Student: A tryptophan sits beside a cysteine in a loop at this site on peptide-methionine (R)-S-oxide reductase. The target's sequence is: MKTLSEFEKYVLLEKGTEAPFSGEYNDFFEDGIYVCKMCEMPLFTSDSKFSGHCGWPSFDSSIENNVKEVLDRDGVRTEIICNHCNSHLGHVFRGEGFTAKNTRHCVNSVSLIFIPKESVK

The binder is a nanobody, numbered sequentially along its chain, and starts as: EVQLVESGGGLVQPGRSLTLSCAASGFTVSDYEMGWYRQAPGKQRELVAAIVGEFILYADSVKGRFTISRDNAKNSIYLQMNSLRPEDTALYYCARWVDGRSDDDVVWGQGTQVTVSS

Co-folded model of the target and the binder:
Amino acid sequence: MKTLSEFEKYVLLEKGTEAPFSGEYNDFFEDGIYVCKMCEMPLFTSDSKFSGHCGWPSFDSSIENNVKEVLDRDGVRTEIICNHCNSHLGHVFRGEGFTAKNTRHCVNSVSLIFIPKESVK
Amino acid sequence: EVQLVESGGGLVQPGRSLTLSCAASGFTVSDYEMGWYRQAPGKQRELVAAIVGEFILYADSVKGRFTISRDNAKNSIYLQMNSLRPEDTALYYCARWVDGRSDDDVVWGQGTQVTVSS
Repeated sequence: MKTLSEFEKYVLLEKGTEAPFSGEYNDFFEDGIYVCKMCEMPLFTSDSKFSGHCGWPSFDSSIENNVKEVLDRDGVRTEIICNHCNSHLGHVFRGEGFTAKNTRHCVNSVSLIFIPKESVK
Repeated sequence: EVQLVESGGGLVQPGRSLTLSCAASGFTVSDYEMGWYRQAPGKQRELVAAIVGEFILYADSVKGRFTISRDNAKNSIYLQMNSLRPEDTALYYCARWVDGRSDDDVVWGQGTQVTVSS
């Protein structure tokens, strides 16, 4: 995990976004946890994952305080980053009503590694 | 009005080639991220190829056979499809999106059908 591809650097370090409907975890709903690609900090559980039909993995809550919210460079949206290593994850949106938590963390698959439930200790 | 119009699809025999074109209007192709998607009957829409920033990305199933390109003068993107196989049969869509997405930001064309059959 200490060597990133050029595209992974584009997303995690330069705040790029993977193409919609292309990510490994977009239509993926297995039991486990999602950790930061860069530092392996636990970020999301499979229990919080839902289909937002938006082209990227969507989560309605994060683990503890491990995801940090900052104003996006566009001055309008709210960027989410790993609170440990500051790697770019995507954006968070509120008020859309997809789940009762009314929150959608819209996350690049490239920013995550999935750890299956059988491997989680 | 923002529009994407695909053309170049058709019926071809396995092993042959096609070139798809996507003409854009209402925006400049070099200002956006763009790509080609396809949807076979009974399957979900999947990414085929994309230009994202300075990166060119391909689905594993088409690497080495398909080439995406952009022509800024014609405000268009293209998909060169070589060595076509029956599993490439699908409705092919051009798409444009903006970095940092919501559902409403992806613009799709109507699609052009590619059928690869003996």

Tutor: All the structures here, and every judgment of whether binding rises, falls or holds, are computed rather than measured.

Student: Binder D103, in CDR3, rests against target C54. Is binding preserved, improved or reduced following D103I?

Tutor: Preserved, by prediction, so the start remains the current lead. I103 adds target F21, H53 and a backbone hydrogen bond with C54, and binder D99 forms a salt bridge with target R77. Hydrogen bonds lost at binder D99 and G100 may offset this.

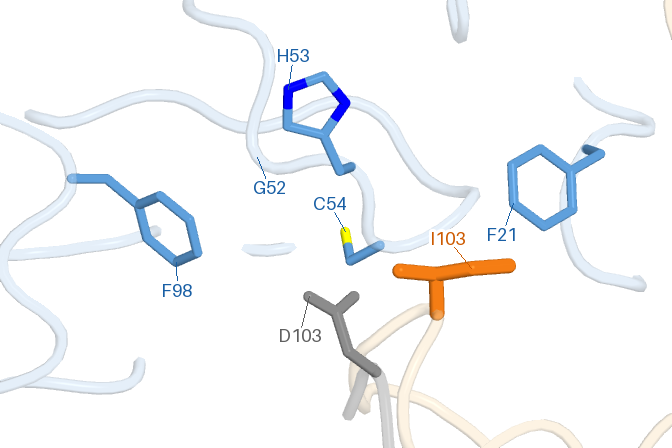
D103I near target F21, H53 and C54, with the old side chain gray, the new one orange and target residues blue. Here and below, any dashes link polar atoms that lie close in one sampled model; the description keeps to bonds found in a majority of the models.

Student: W97, in CDR3, lies against target A19 and P20. Would the W97I mutant bind less well?

Tutor: Yes, it is predicted to. Its placement on the target is uncertain, but isoleucine probably cannot replace the broad face of the ring.

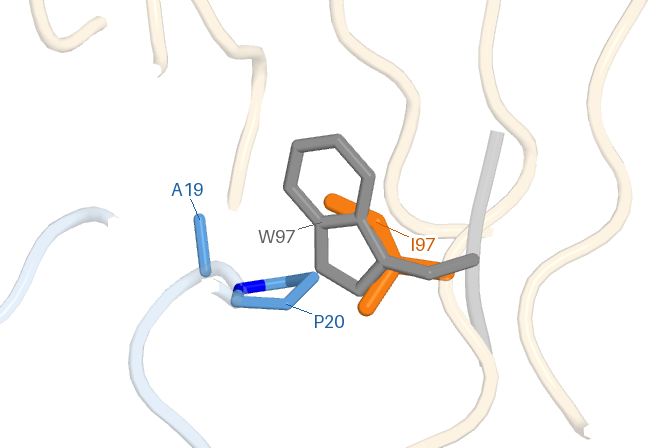
W97I with target A19 and P20.

Student: D99, in CDR3, hydrogen-bonds to the backbone of target T17. Should D99M be considered a downgrade?

Tutor: No, a large predicted upgrade, and it becomes the current lead. The binder shifts, and M99 nestles among target T17, W56, G90, H91, C106, V107 and N108, its backbone bonding to R77. Binder E33 and W97 gain hydrogen bonds to target T17, and binder G53 to target Y10. A flexible, nonpolar chain likely suits this pocket better than a charge.

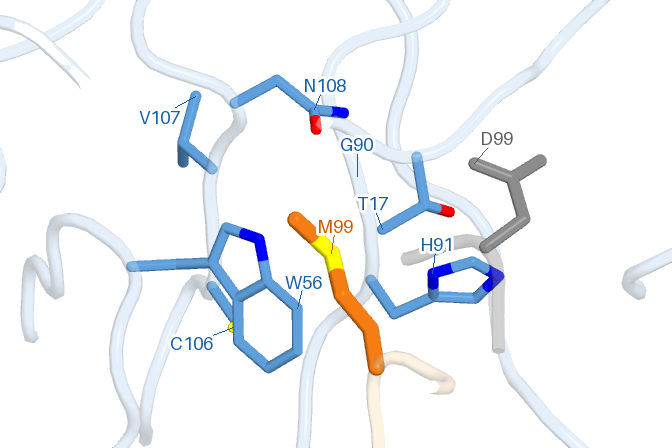
D99M with target T17, W56, H91 and C106, the old binder laid onto the new pose.

Student: Next to M99, the backbone of binder G100 bonds to target R104. True or false: M99E with G100L would cost some binding.

Tutor: True, the predicted loss is large, and no reliable pose emerges. Burying a charge could be costly, though leucine's bulk may also matter.

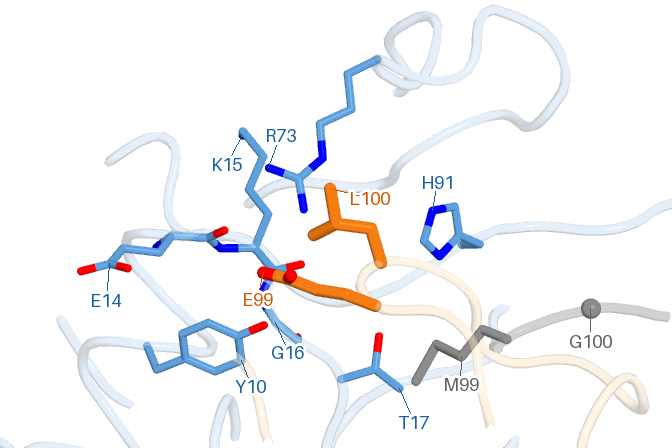
M99E and G100L near target T17 and H91, the mutant laid onto the earlier pose.

Student: R101, in CDR3, leans on target F93 and hydrogen-bonds to the R94 backbone. Is R101S likely to be harmful?

Tutor: Yes, harm is predicted. Serine only grazes target F93, E96 and R104, and binder M99 loses target H91. Arginine's reach seems useful.

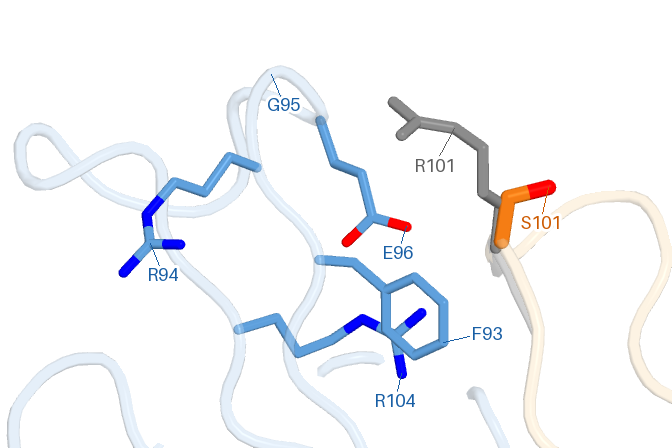
R101S with target F93, R94, E96 and R104.

Student: M99F with R101H changes both the pocket residue and the partner of target F93. Is binding preserved, improved or reduced?

Tutor: Greatly reduced, in the model. The binder shifts, leaving F99 skimming target T17 and R77, and H101 skimming target W56. A rigid ring may fit the pocket poorly, but the two effects cannot be separated.

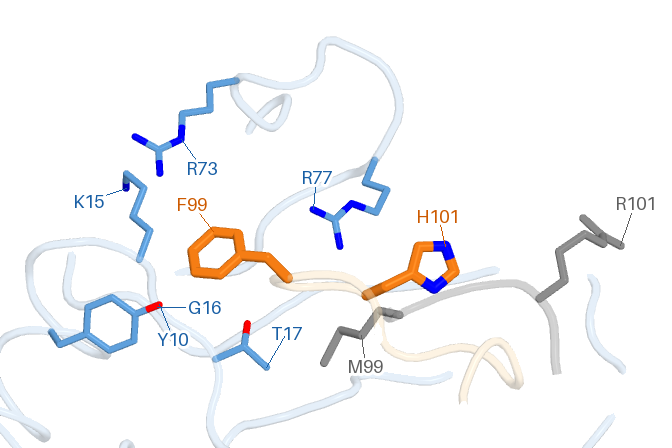
M99F and R101H near target T17 and R77, the old binder laid onto the new pose.

Student: Binder V106, in CDR3, touches target P20 and W56. Would V106F bind less well than the current lead?

Tutor: Yes, far less well, by prediction. F106 meets target P20 and F21, while binder W97 loses its packing and hydrogen bond with target T17. The larger ring may unsettle the loop.

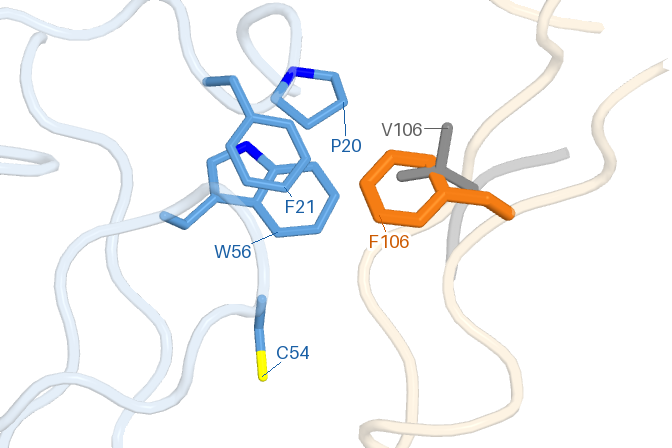
V106F with target P20, F21, C54 and W56.

Student: Binder G100 bonds to target R104, while S102, also in CDR3, touches target F98 and bonds through its backbone to target E96. Is G100A with S102G a downgrade?

Tutor: No, a predicted upgrade, and both mutations join the current lead. Both backbone bonds persist, the F98 contact goes, and binder M99 gains target F93. The loop may settle more comfortably, though neither mutation can be credited alone.

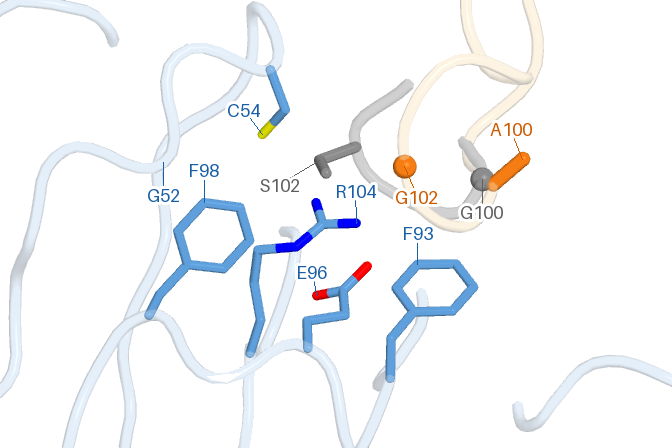
G100A and S102G with target F93, E96, F98 and R104.

Student: E33, in CDR1, hydrogen-bonds to target Y10 and the T17 backbone. True or false: E33D would cost some binding.

Tutor: False; it gains predicted binding and is carried forward. Yet D33 scarcely reaches either residue, binder G53 loses its bond to target Y10, and binder W97 lets go of target T17. The contacts do not explain this gain.

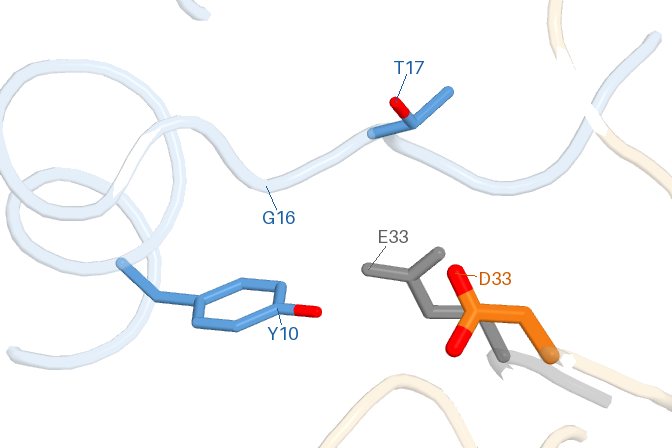
E33D with target Y10, G16 and T17.

Student: Binder V106 now rests on target P20 alone. Is V106I likely to be harmful?

Tutor: No, it is predicted to be neutral, and valine stays. Isoleucine adds target F21 and W56 without evident benefit, suggesting that a little extra bulk is merely tolerated.

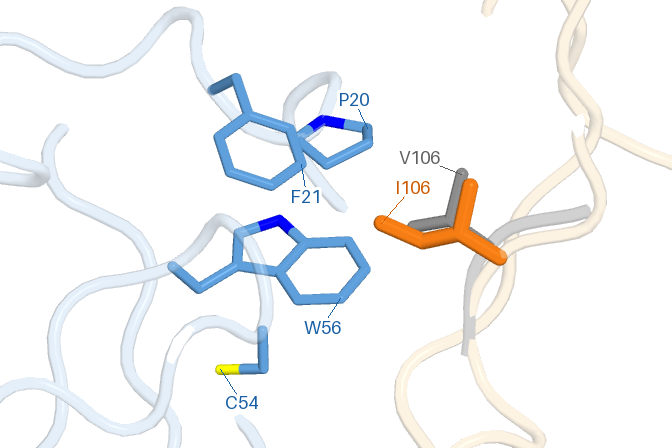
V106I with target P20, F21, C54 and W56.

Student: Binder A100 bonds to target R104 through its backbone. Does A100V preserve, improve or reduce binding?

Tutor: It reduces predicted binding. The bond survives, and binder R101 even gains target E96, so the contacts offer no explanation. Perhaps a branched side chain strains the loop.

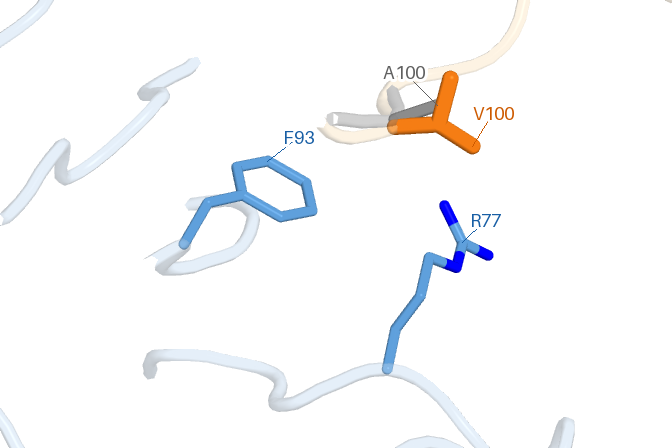
A100V with target R77 and F93.

Student: Binder M99 fills the pocket by target W56, and binder A100 holds target R104. Would M99H with A100E bind less well?

Tutor: Yes, far less well, in the model. H99 keeps only target T17 and R77, while E100 bonds to T17 and touches target H91. Binder R101 and G102 lose their hold on target F93, R94 and E96. Vacating the pocket and disturbing the loop probably both contribute.

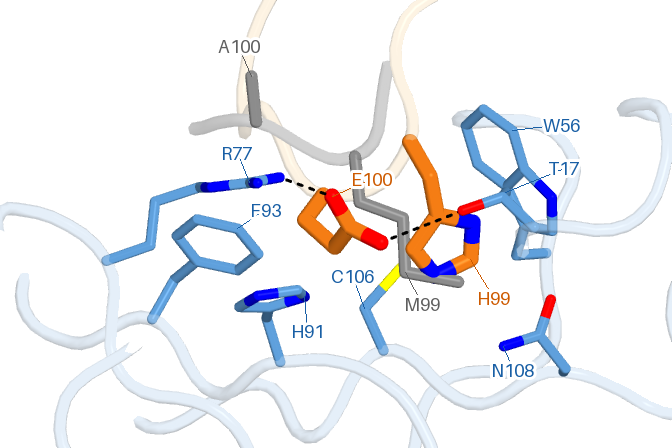
M99H and A100E with target T17, W56, R77 and H91.

Student: L57, in CDR2, sits against target F7. Should L57W count as a downgrade?

Tutor: Yes, a predicted downgrade. Tryptophan finds no lasting contact with the target, perhaps because it is too large to sit where leucine does.

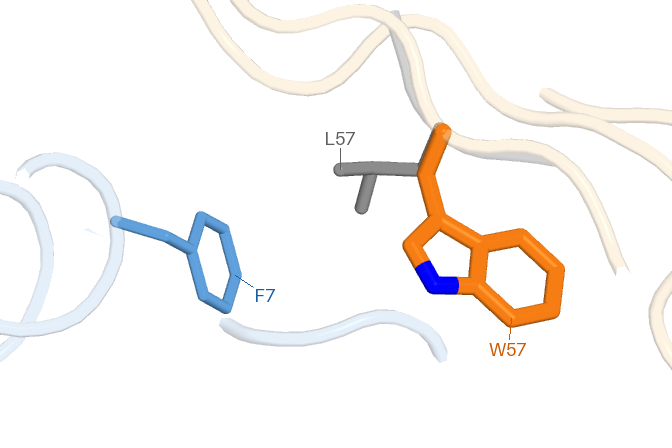
L57W with target F7.

Student: F55, in CDR2, covers the target's helix at E6, F7 and Y10, and binder V106 touches target P20. True or false: F55W with V106F would cost some binding.

Tutor: True, much of the predicted binding is lost. W55 keeps the helix contacts and F106 spreads over target P20, F21, C54 and W56, but binder V52 loses target F7. V106F alone fares badly in an earlier lead, so it is the likelier cause.

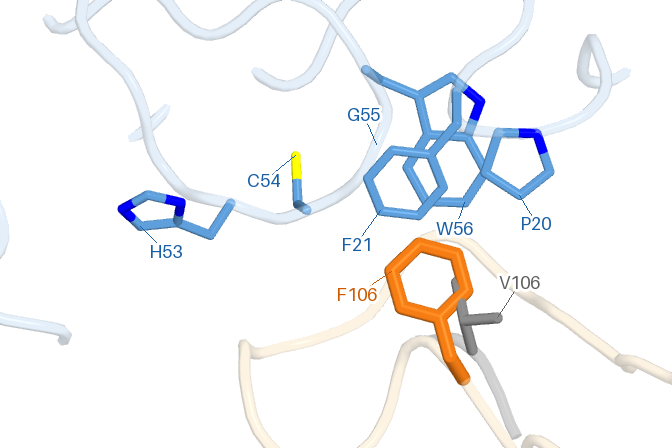
V106F with target P20, F21, C54 and W56.

Student: With binder F55 on that helix and R101 on target F93 and R94, is F55L with R101D likely to be harmful?

Tutor: Yes, harm is expected. L55 loses target F7. D101 touches target F93 and E96 but drops the R94 bond, and binder G102 loses its bond to E96. New contacts elsewhere, including hydrogen bonds to target Y10, apparently fall short. Thinner helix coverage or repulsion from E96 could be responsible.

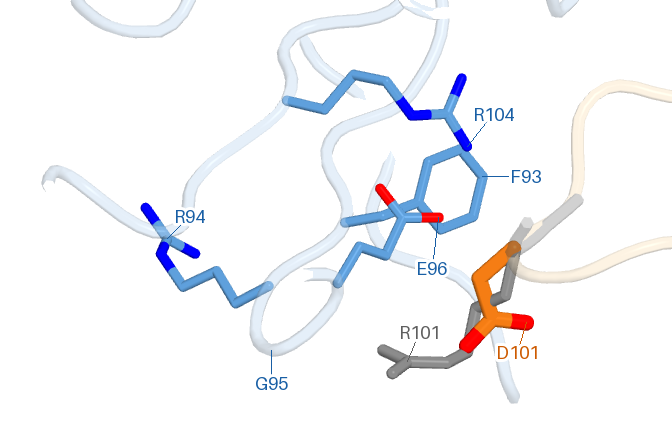
R101D with target F93, R94, E96 and R104.

Student: V52, in CDR2, touches target F7 and Y10, while binder M99 occupies the pocket. Is binding preserved, improved or reduced following V52T with M99Y?

Tutor: Sharply reduced, by prediction. T52 only brushes the target, and Y99 lies against target T17 and H91 instead of filling the pocket. The loop's backbone bonds to target R104 and E96 also go. Either added polarity at the helix or an ill-fitting ring might explain it.

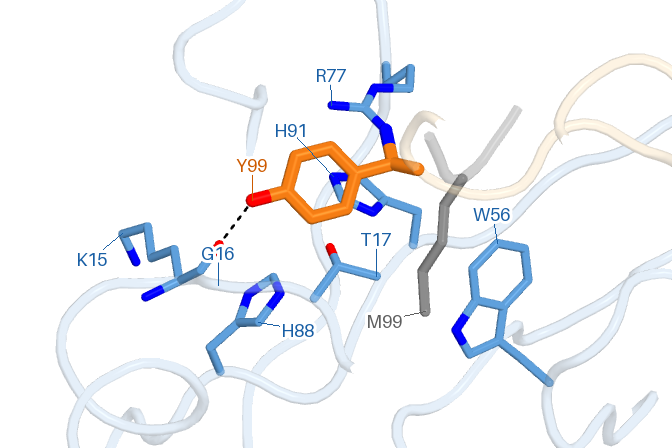
M99Y with target T17, W56, R77 and H91.

Student: Which design comes out best overall?

Tutor: The one carrying E33D, D99M, G100A and S102G, which is predicted to bind far better than the start, with a confidently modelled interface. Its sequence is: EVQLVESGGGLVQPGRSLTLSCAASGFTVSDYDMGWYRQAPGKQRELVAAIVGEFILYADSVKGRFTISRDNAKNSIYLQMNSLRPEDTALYYCARWVMARGDDDVVWGQGTQVTVSS

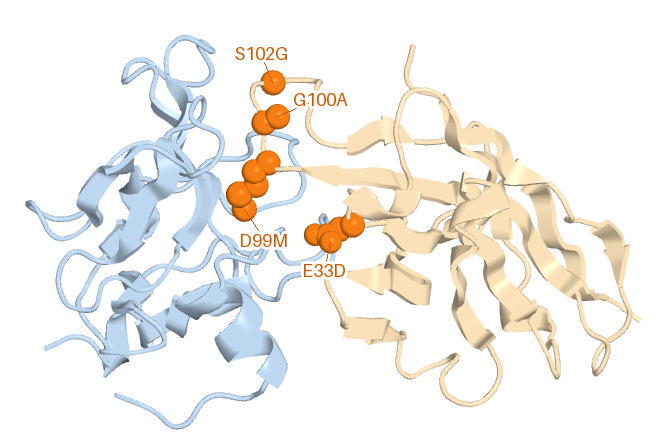
The whole final complex, with the target pale blue, the binder pale orange and side chains that differ from the start as orange spheres.

Student: What does this target want from a binder?

Tutor: Above all, the predictions favor methionine at binder position 99, reaching into the pocket lined by target T17, W56, G90, C106 and V107. Beside it they favor small residues, A100 and G102, whose backbones bond to target R104 and E96, and the long R101 against target F93.

They also favor the broad ring of binder W97 over target A19 and P20, valine or isoleucine at 106, and, for unclear reasons, aspartate over glutamate at 33. Nonpolar binder V52, F55 and L57 cover the helix around target F7, while framework Y37, L47 and W108, never varied here, meet the target loop from A19 to S22.

They disfavor shrinking W97 or R101, valine at 100, and large rings at 57 or 106. Aspartate at 99 is far poorer than methionine, and every mutant with glutamate or a ring there fares badly, though each carries a second mutation.